Client: My target is an acyl-ACP thioesterase family protein, and the site is a stretch of strands with its neighboring loops.

The target sequence is: MTSASTPAPTPAAQRPAPRPRDDYAVFRPITTRWADNDVYGHVNNVVYYSWFDTAVNAHLIDQGVLDIHTGETIGLVIETQCNYFAPLAFPQTVEAGIRVARLGGSSVRYEVGLFAQGEPLSAAAGHFIHVYVDRATRRPVPVPTALREVLQALVMP

The starting minibinder, 77 residues long, is: SELKREAEEFIERIRRKVEAGYSDEDIRFEILDFFMDMMGKAGVFDDEALRMLFKILSVRVSIEEALEYIRRNFVDQ

The predicted pose of the binder on its target:
Amino acid sequence: MTSASTPAPTPAAQRPAPRPRDDYAVFRPITTRWADNDVYGHVNNVVYYSWFDTAVNAHLIDQGVLDIHTGETIGLVIETQCNYFAPLAFPQTVEAGIRVARLGGSSVRYEVGLFAQGEPLSAAAGHFIHVYVDRATRRPVPVPTALREVLQALVMP
Amino acid sequence: SELKREAEEFIERIRRKVEAGYSDEDIRFEILDFFMDMMGKAGVFDDEALRMLFKILSVRVSIEEALEYIRRNFVDQ
Repeated sequence: MTSASTPAPTPAAQRPAPRPRDDYAVFRPITTRWADNDVYGHVNNVVYYSWFDTAVNAHLIDQGVLDIHTGETIGLVIETQCNYFAPLAFPQTVEAGIRVARLGGSSVRYEVGLFAQGEPLSAAAGHFIHVYVDRATRRPVPVPTALREVLQALVMP
Repeated sequence: SELKREAEEFIERIRRKVEAGYSDEDIRFEILDFFMDMMGKAGVFDDEALRMLFKILSVRVSIEEALEYIRRNFVDQ
């Protein structure tokens, strides 16, 4: 039994595992398409990364903090990762759960879980990291205030 | 300078987090974010800085090597 005098535990390495829906702050439906399936009847894994991008960016557009045509600050993806736990296939309804796992001054780590409709655990889960830059110069800039407020609402306790 | 003071404080904060057992992933994200902030403030955005950023993300440098790079570029100037 760990006592009160024991140093803070070192975080243990964790095996990737399916995530429950309660791990995510908001959900966005994903319409699967005929072309999403590969020849073996399941969604090709490259499609999952497009779903990550679409789900997050569509949320930001819906919240009025991303203008893809005129916004002066843009997020660039510098890392993407995904683990797969169960297959997905057209014509299933898929839901993307989104949270912000880390919100820095100029960088954001999004975590996304992909759920077949009605399933309590994710079929896939992953993350990607945005770094924010000026659209014209591509130099690093802080996350804009309005965007930060929207992202803060996605940070889970 | 102000950037020097910020970098000194950041380096010490990261060392405390290493000692406290924060995960490598969390620490590397903080270093990434600080490096982005400093590049923006200093107006420095070159291929060398980008290569170091990607080394930090890909775990091709240790945390101490990343902190040493920050020290050399923002503290020891």

Consultant: The target offers hydrophobic side chains at L76, I78, I129, V131 and P140, arginines at R102, R109 and R139, and a loop from G104 to S106. The binder faces them mainly with helices 2 and 3. All structures and outcomes here are computed, not measured. Each candidate is compared with the best design so far, the template.

Client: What does D33T do in binder helix 2?

Consultant: It is predicted to destabilize the complex greatly. D33 hydrogen-bonds to the target backbone at G105, S106 and S107, and to the S107 side chain. Neutral, branched threonine probably cannot reproduce that network, though this candidate's placement is too uncertain to tell.

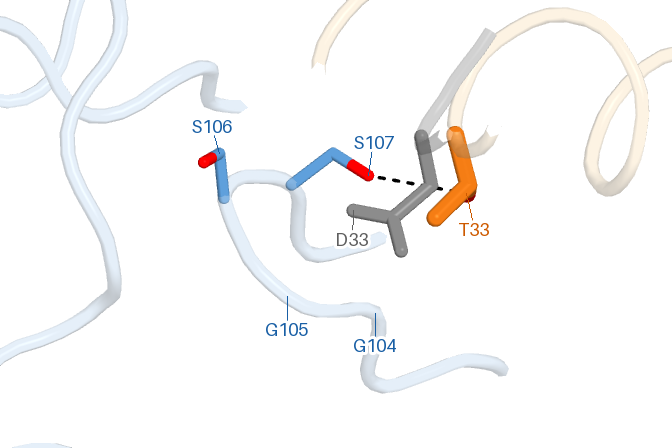
D33T beside target G104 to S107, with the old side chain gray, the new one orange and target residues blue. Each close-up shows one of several predicted models, with close polar atoms joined by dashes; the text follows the consensus of the predictions, so the two can differ.

Client: And its neighbor, with L32F?

Consultant: That is predicted to be harmful. L32 rests against target I78, whereas the phenylalanine version has no reliable docked position. The ring may be too bulky here.

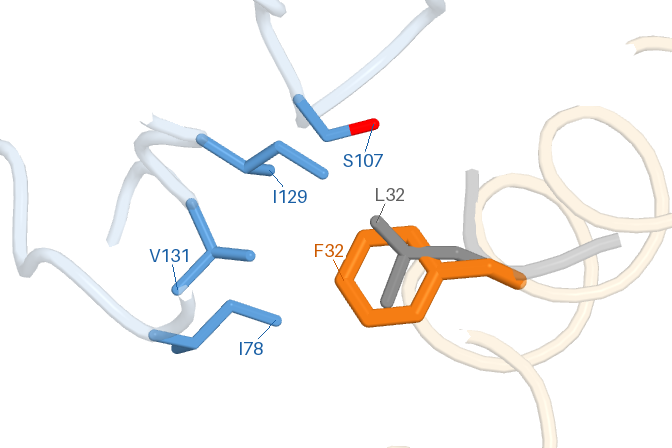
L32F with target I78, S107, I129 and V131.

Client: What about M36A with D37Q, also in helix 2?

Consultant: The modelled interface improves greatly, and this becomes the template. M36 touches target V131 and P140, while alanine keeps only P140. Position 37 loses its charge and still only grazes the target loop. Elsewhere, binder L32 shifts from target I78 to V131, binder L53 replaces L57 against I78, and binder F54 gains target L76. A smaller residue may let the helices settle differently, but neither replacement can be credited alone.

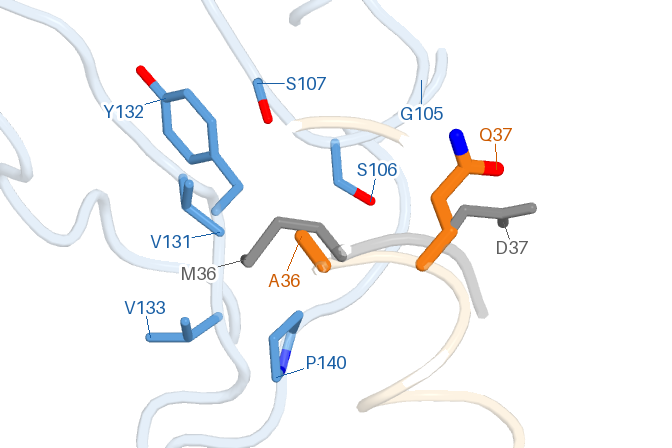
M36A and D37Q with target G105, S106, V131 and P140.

Client: How does F54K fare in helix 3?

Consultant: It is predicted to stabilize the complex and is carried forward. Phenylalanine contacts target L76 and I78; lysine retains just I78, and binder L32 loses target V131. Those losses don't explain the gain. Possibly lysine's hydrocarbon stem covers I78 while its charged tip stays in water.

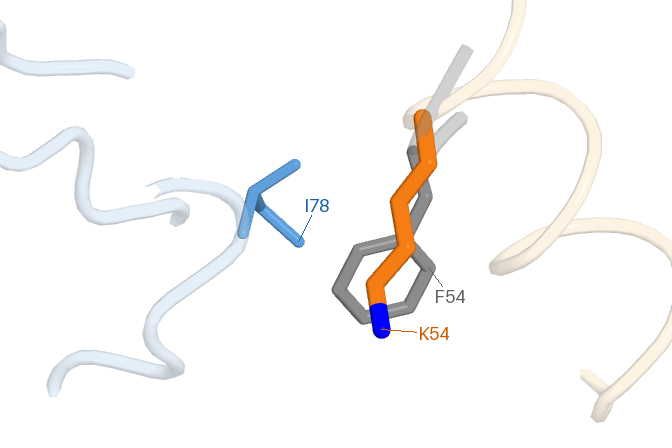
F54K at target I78, with the old binder overlaid on the new pose.

Client: And L57A, a turn further along?

Consultant: It is predicted to be helpful, so it joins the template. Leucine meets target E79 and I129. Alanine keeps E79, and binder L32 now reaches I129, suggesting that trimming helix 3 makes room for helix 2.

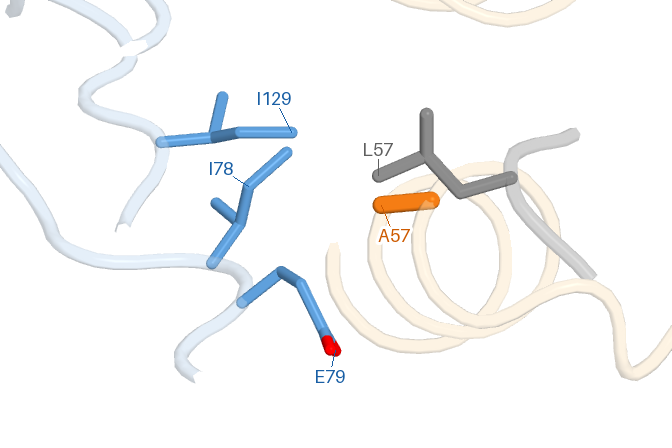
L57A with target I78, E79 and I129.

Client: What happens if K54F restores the ring now?

Consultant: The modelled interface deteriorates sharply. Either residue touches target I78, but with phenylalanine, binder L53 also meets I78 and binder L32 loses target I129. The ring may shift the neighboring packing unfavorably. K54 stays.

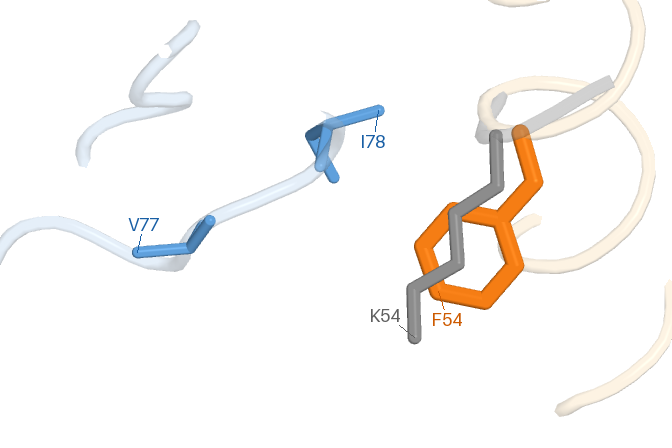
K54F with target V77 and I78.

Client: What about S23D, in a binder loop?

Consultant: It is predicted to be harmless, with no real gain. Serine has no lasting target contact, and aspartate forms a salt bridge with target R102. Binder E25 and D26 already pair with that arginine, so another acid may be redundant. The template is unchanged.

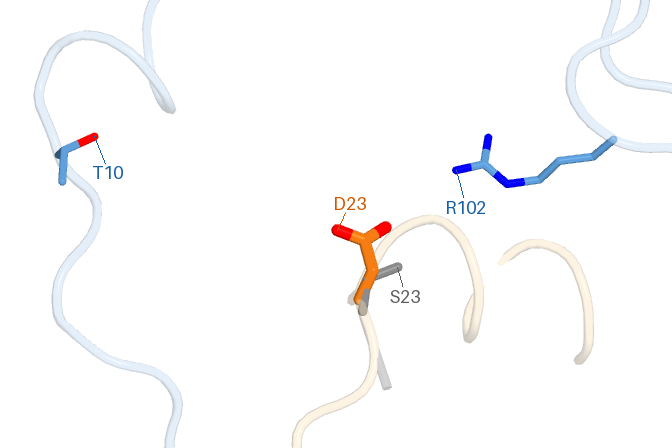
S23D with target T10 and R102.

Client: And G43Q, in the loop after helix 2?

Consultant: The modelled interface holds about level, so G43 remains. Glycine only brushes target R139, while glutamine lies against it. Contact between two flexible side chains may be worth little.

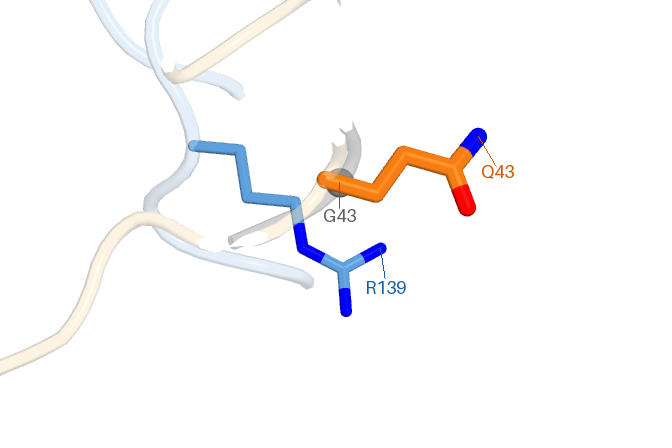
G43Q beside target R139.

Client: Suppose D26E and A36F come together?

Consultant: The pair is predicted to be neutral and is not adopted. E26 preserves the salt bridge to target R102. A36 touches target V131 and P140 in this template, and phenylalanine adds S106, Y132 and V133, while binder L53 and A57 gain target I78. A large residue can therefore fit at 36, at least alongside E26, but the extra contact brings no net benefit.

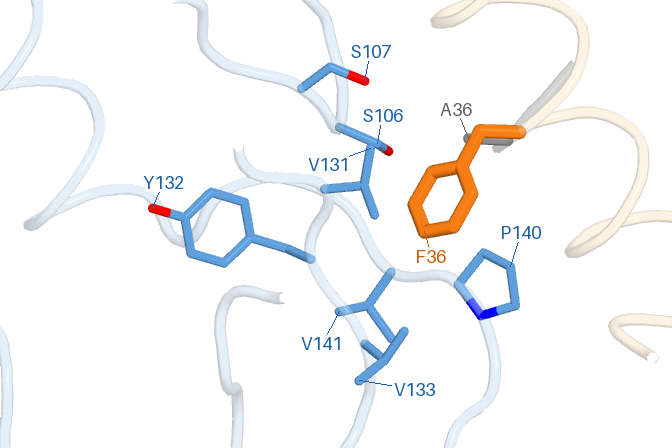
A36F with target S106, V131, Y132, V133 and P140.

Client: What does A49G do in helix 3?

Consultant: It is predicted to make little difference, and A49 stays. Neither residue engages the target consistently, and glycine's usual cost to a helix doesn't show.

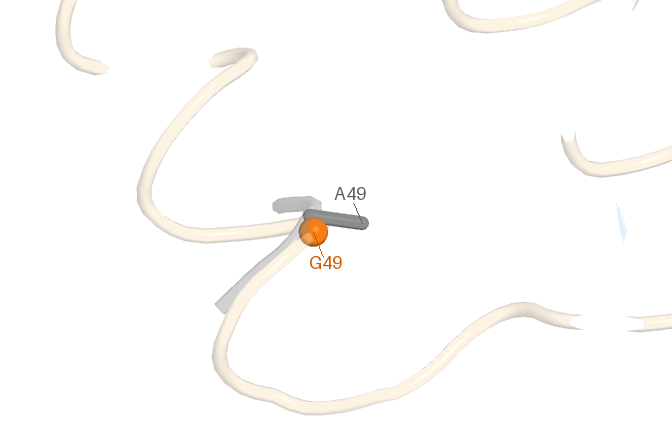
A49G, with no target residue near enough to draw.

Client: How about D33F?

Consultant: It is predicted to be very harmful, and the binder cannot be placed with confidence. Phenylalanine's ring cannot take over aspartate's hydrogen bonds to target G105, S106 and S107, and it probably crowds the loop too.

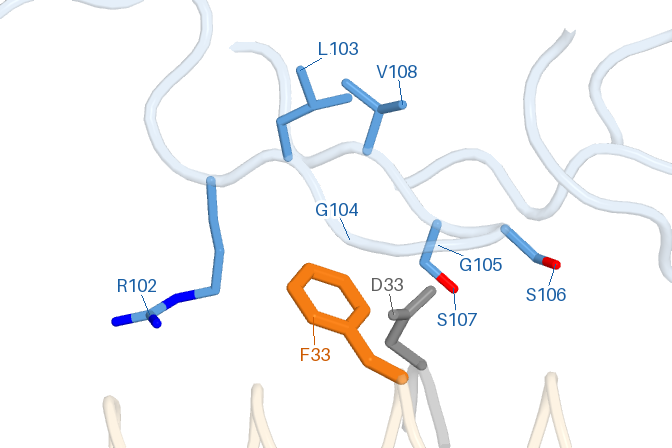
D33F with target R102 through V108.

Client: And E25K with F29R, both in helix 2?

Consultant: Together they are predicted to destabilize the complex severely. E25 forms salt bridges with target R102 and R109, whereas lysine finds no stable partner. F29 lies across target R102 to G104 and S107 to R109; arginine keeps only R102 and R109, with its charge close to the latter. Repulsion and lost packing are both plausible, and their shares cannot be separated.

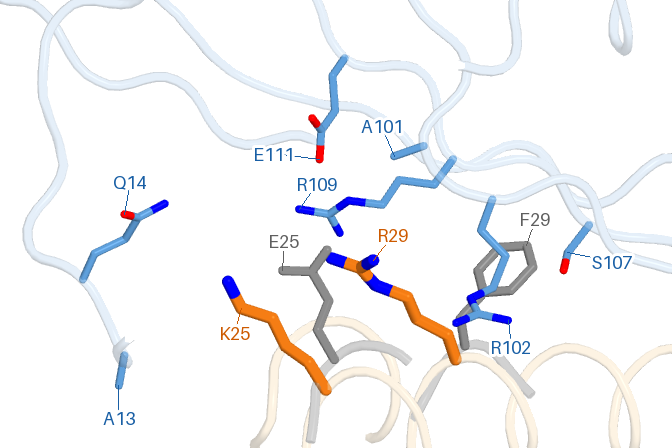
E25K and F29R with target R102, S107, R109 and E111.

Client: What does D33T do on the current template?

Consultant: The modelled interface deteriorates greatly here too. Threonine still touches target G104 and hydrogen-bonds to S107, but the backbone hydrogen bonds vanish. Binder A36 and Q37 also lose target V131 and G105, respectively. A hydroxyl seems a poor substitute for a carboxylate that can accept bonds from several backbone NH groups.

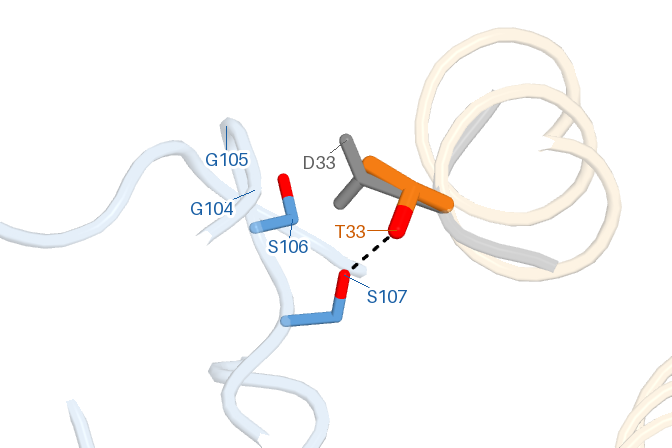
D33T with target G104, G105, S106 and S107.

Client: And D33G?

Consultant: It is predicted to be strongly harmful. Glycine merely skims target S107, the hydrogen bonds disappear, and binder A36 and Q37 lose the same contacts. Since glycine adds no bulk, the missing carboxylate is the likeliest common cause at this position.

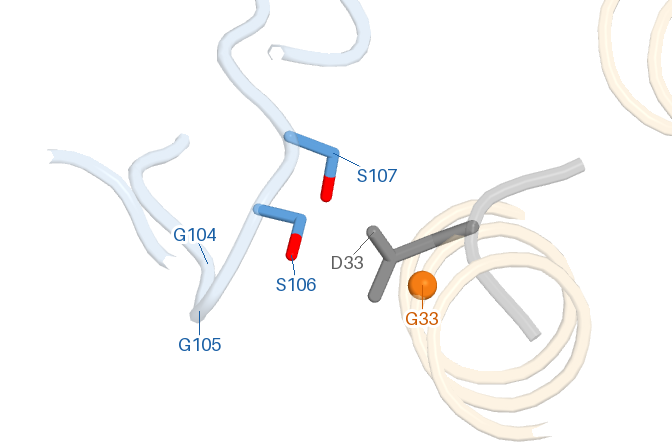
D33G beside target G104 to S107.

Client: What about D26S?

Consultant: It is predicted to be harmless, though the template keeps D26. Serine gives up the salt bridge and scarcely reaches target R102. Binder E25 may be partner enough for that arginine.

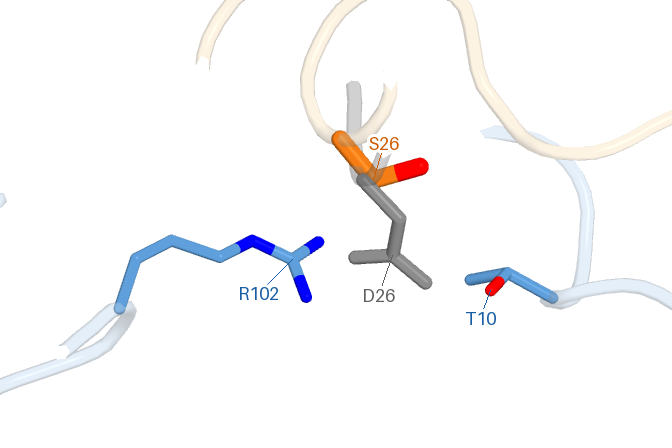
D26S with target T10 and R102.

Client: How does the loop replacement Y22N fare?

Consultant: The modelled interface is essentially unchanged, and Y22 is retained. Neither tyrosine nor asparagine makes persistent contact with the target.

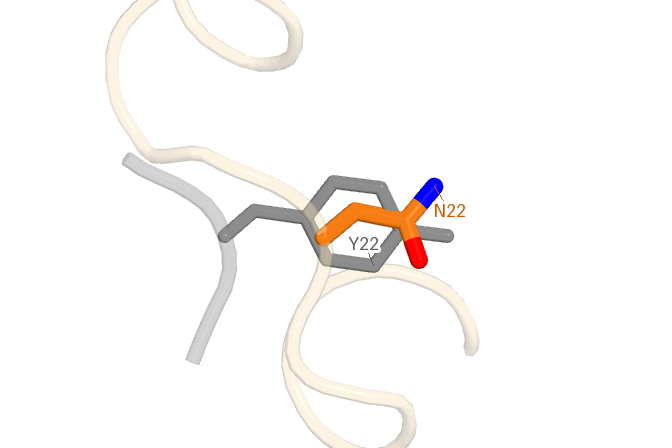
Y22N, with no target residue within drawing range.

Client: And F29V combined with L32T?

Consultant: That is predicted to destabilize the complex greatly. Of phenylalanine's broad footprint, valine keeps only target R102. L32 sits against target I78 and I129, while threonine hardly meets I78. Binder E25 also loses its bridge to R102, although binder L53 gains I78. Both new residues are shorter and beta-branched, which may cost packing and helix stability, but neither can be blamed alone.

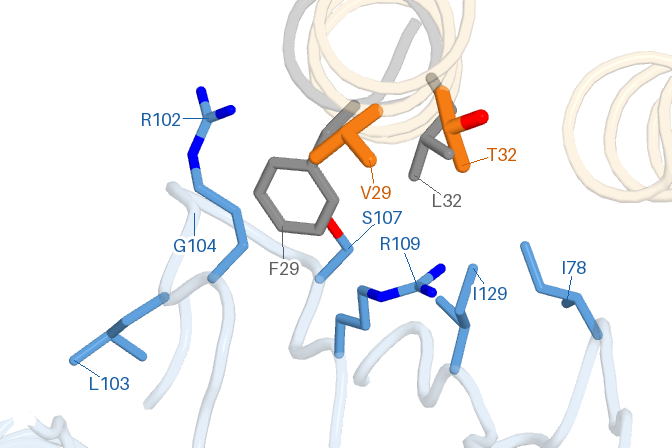
F29V and L32T with target I78, R102, R109 and I129.

Client: What does V59A do, in the loop after helix 3?

Consultant: It is predicted to be neutral and is not carried forward. Neither residue holds a contact with the target, and binder A57 picks up target I78 without evident benefit.

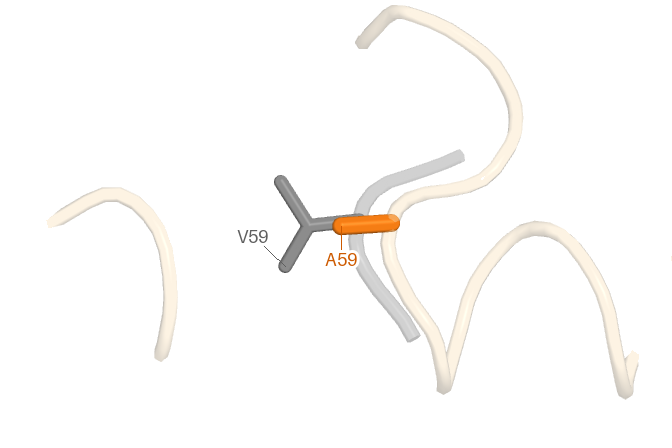
V59A, with no target residue close enough to show.

Client: Which design comes out best?

Consultant: The one carrying M36A, D37Q, F54K and L57A. Its interface is confidently modelled and predicted to be far better than the starting one.

Its sequence is: SELKREAEEFIERIRRKVEAGYSDEDIRFEILDFFAQMMGKAGVFDDEALRMLKKIASVRVSIEEALEYIRRNFVDQ

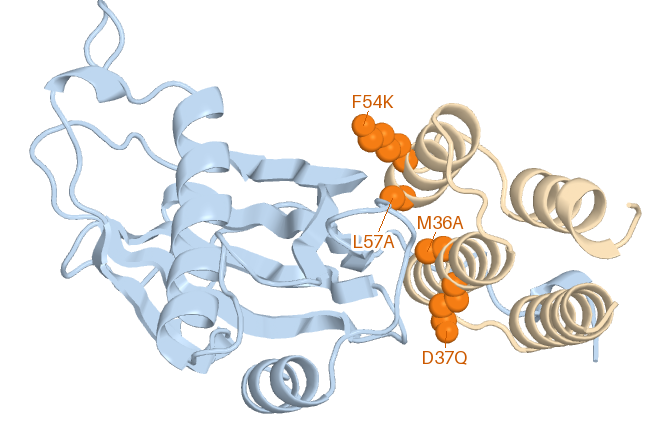
The whole final complex, with the target pale blue, the binder pale orange and side chains that differ from the start as orange spheres.

Client: So what does this target want from a binder?

Consultant: The predictions favor aspartate at binder position 33, hydrogen-bonded to the target backbone from G105 to S107. They also favor leucine at 32 against target I78 and I129. On the evidence of paired replacements, they prefer a broad aromatic ring at 29 and an acid at 25 facing target R102 and R109.

Around that core, they favor lysine over phenylalanine at binder position 54 and alanine over leucine at 57. A36 with Q37 is favored as a pair, though 36 need not always be small. Binder position 26 and the peripheral positions tried appear tolerant. The predictions argue against removing the carboxylate at 33, putting phenylalanine at 32 or 54, shrinking 29 and 32 together, or making 25 and 29 both positive opposite the target's arginines.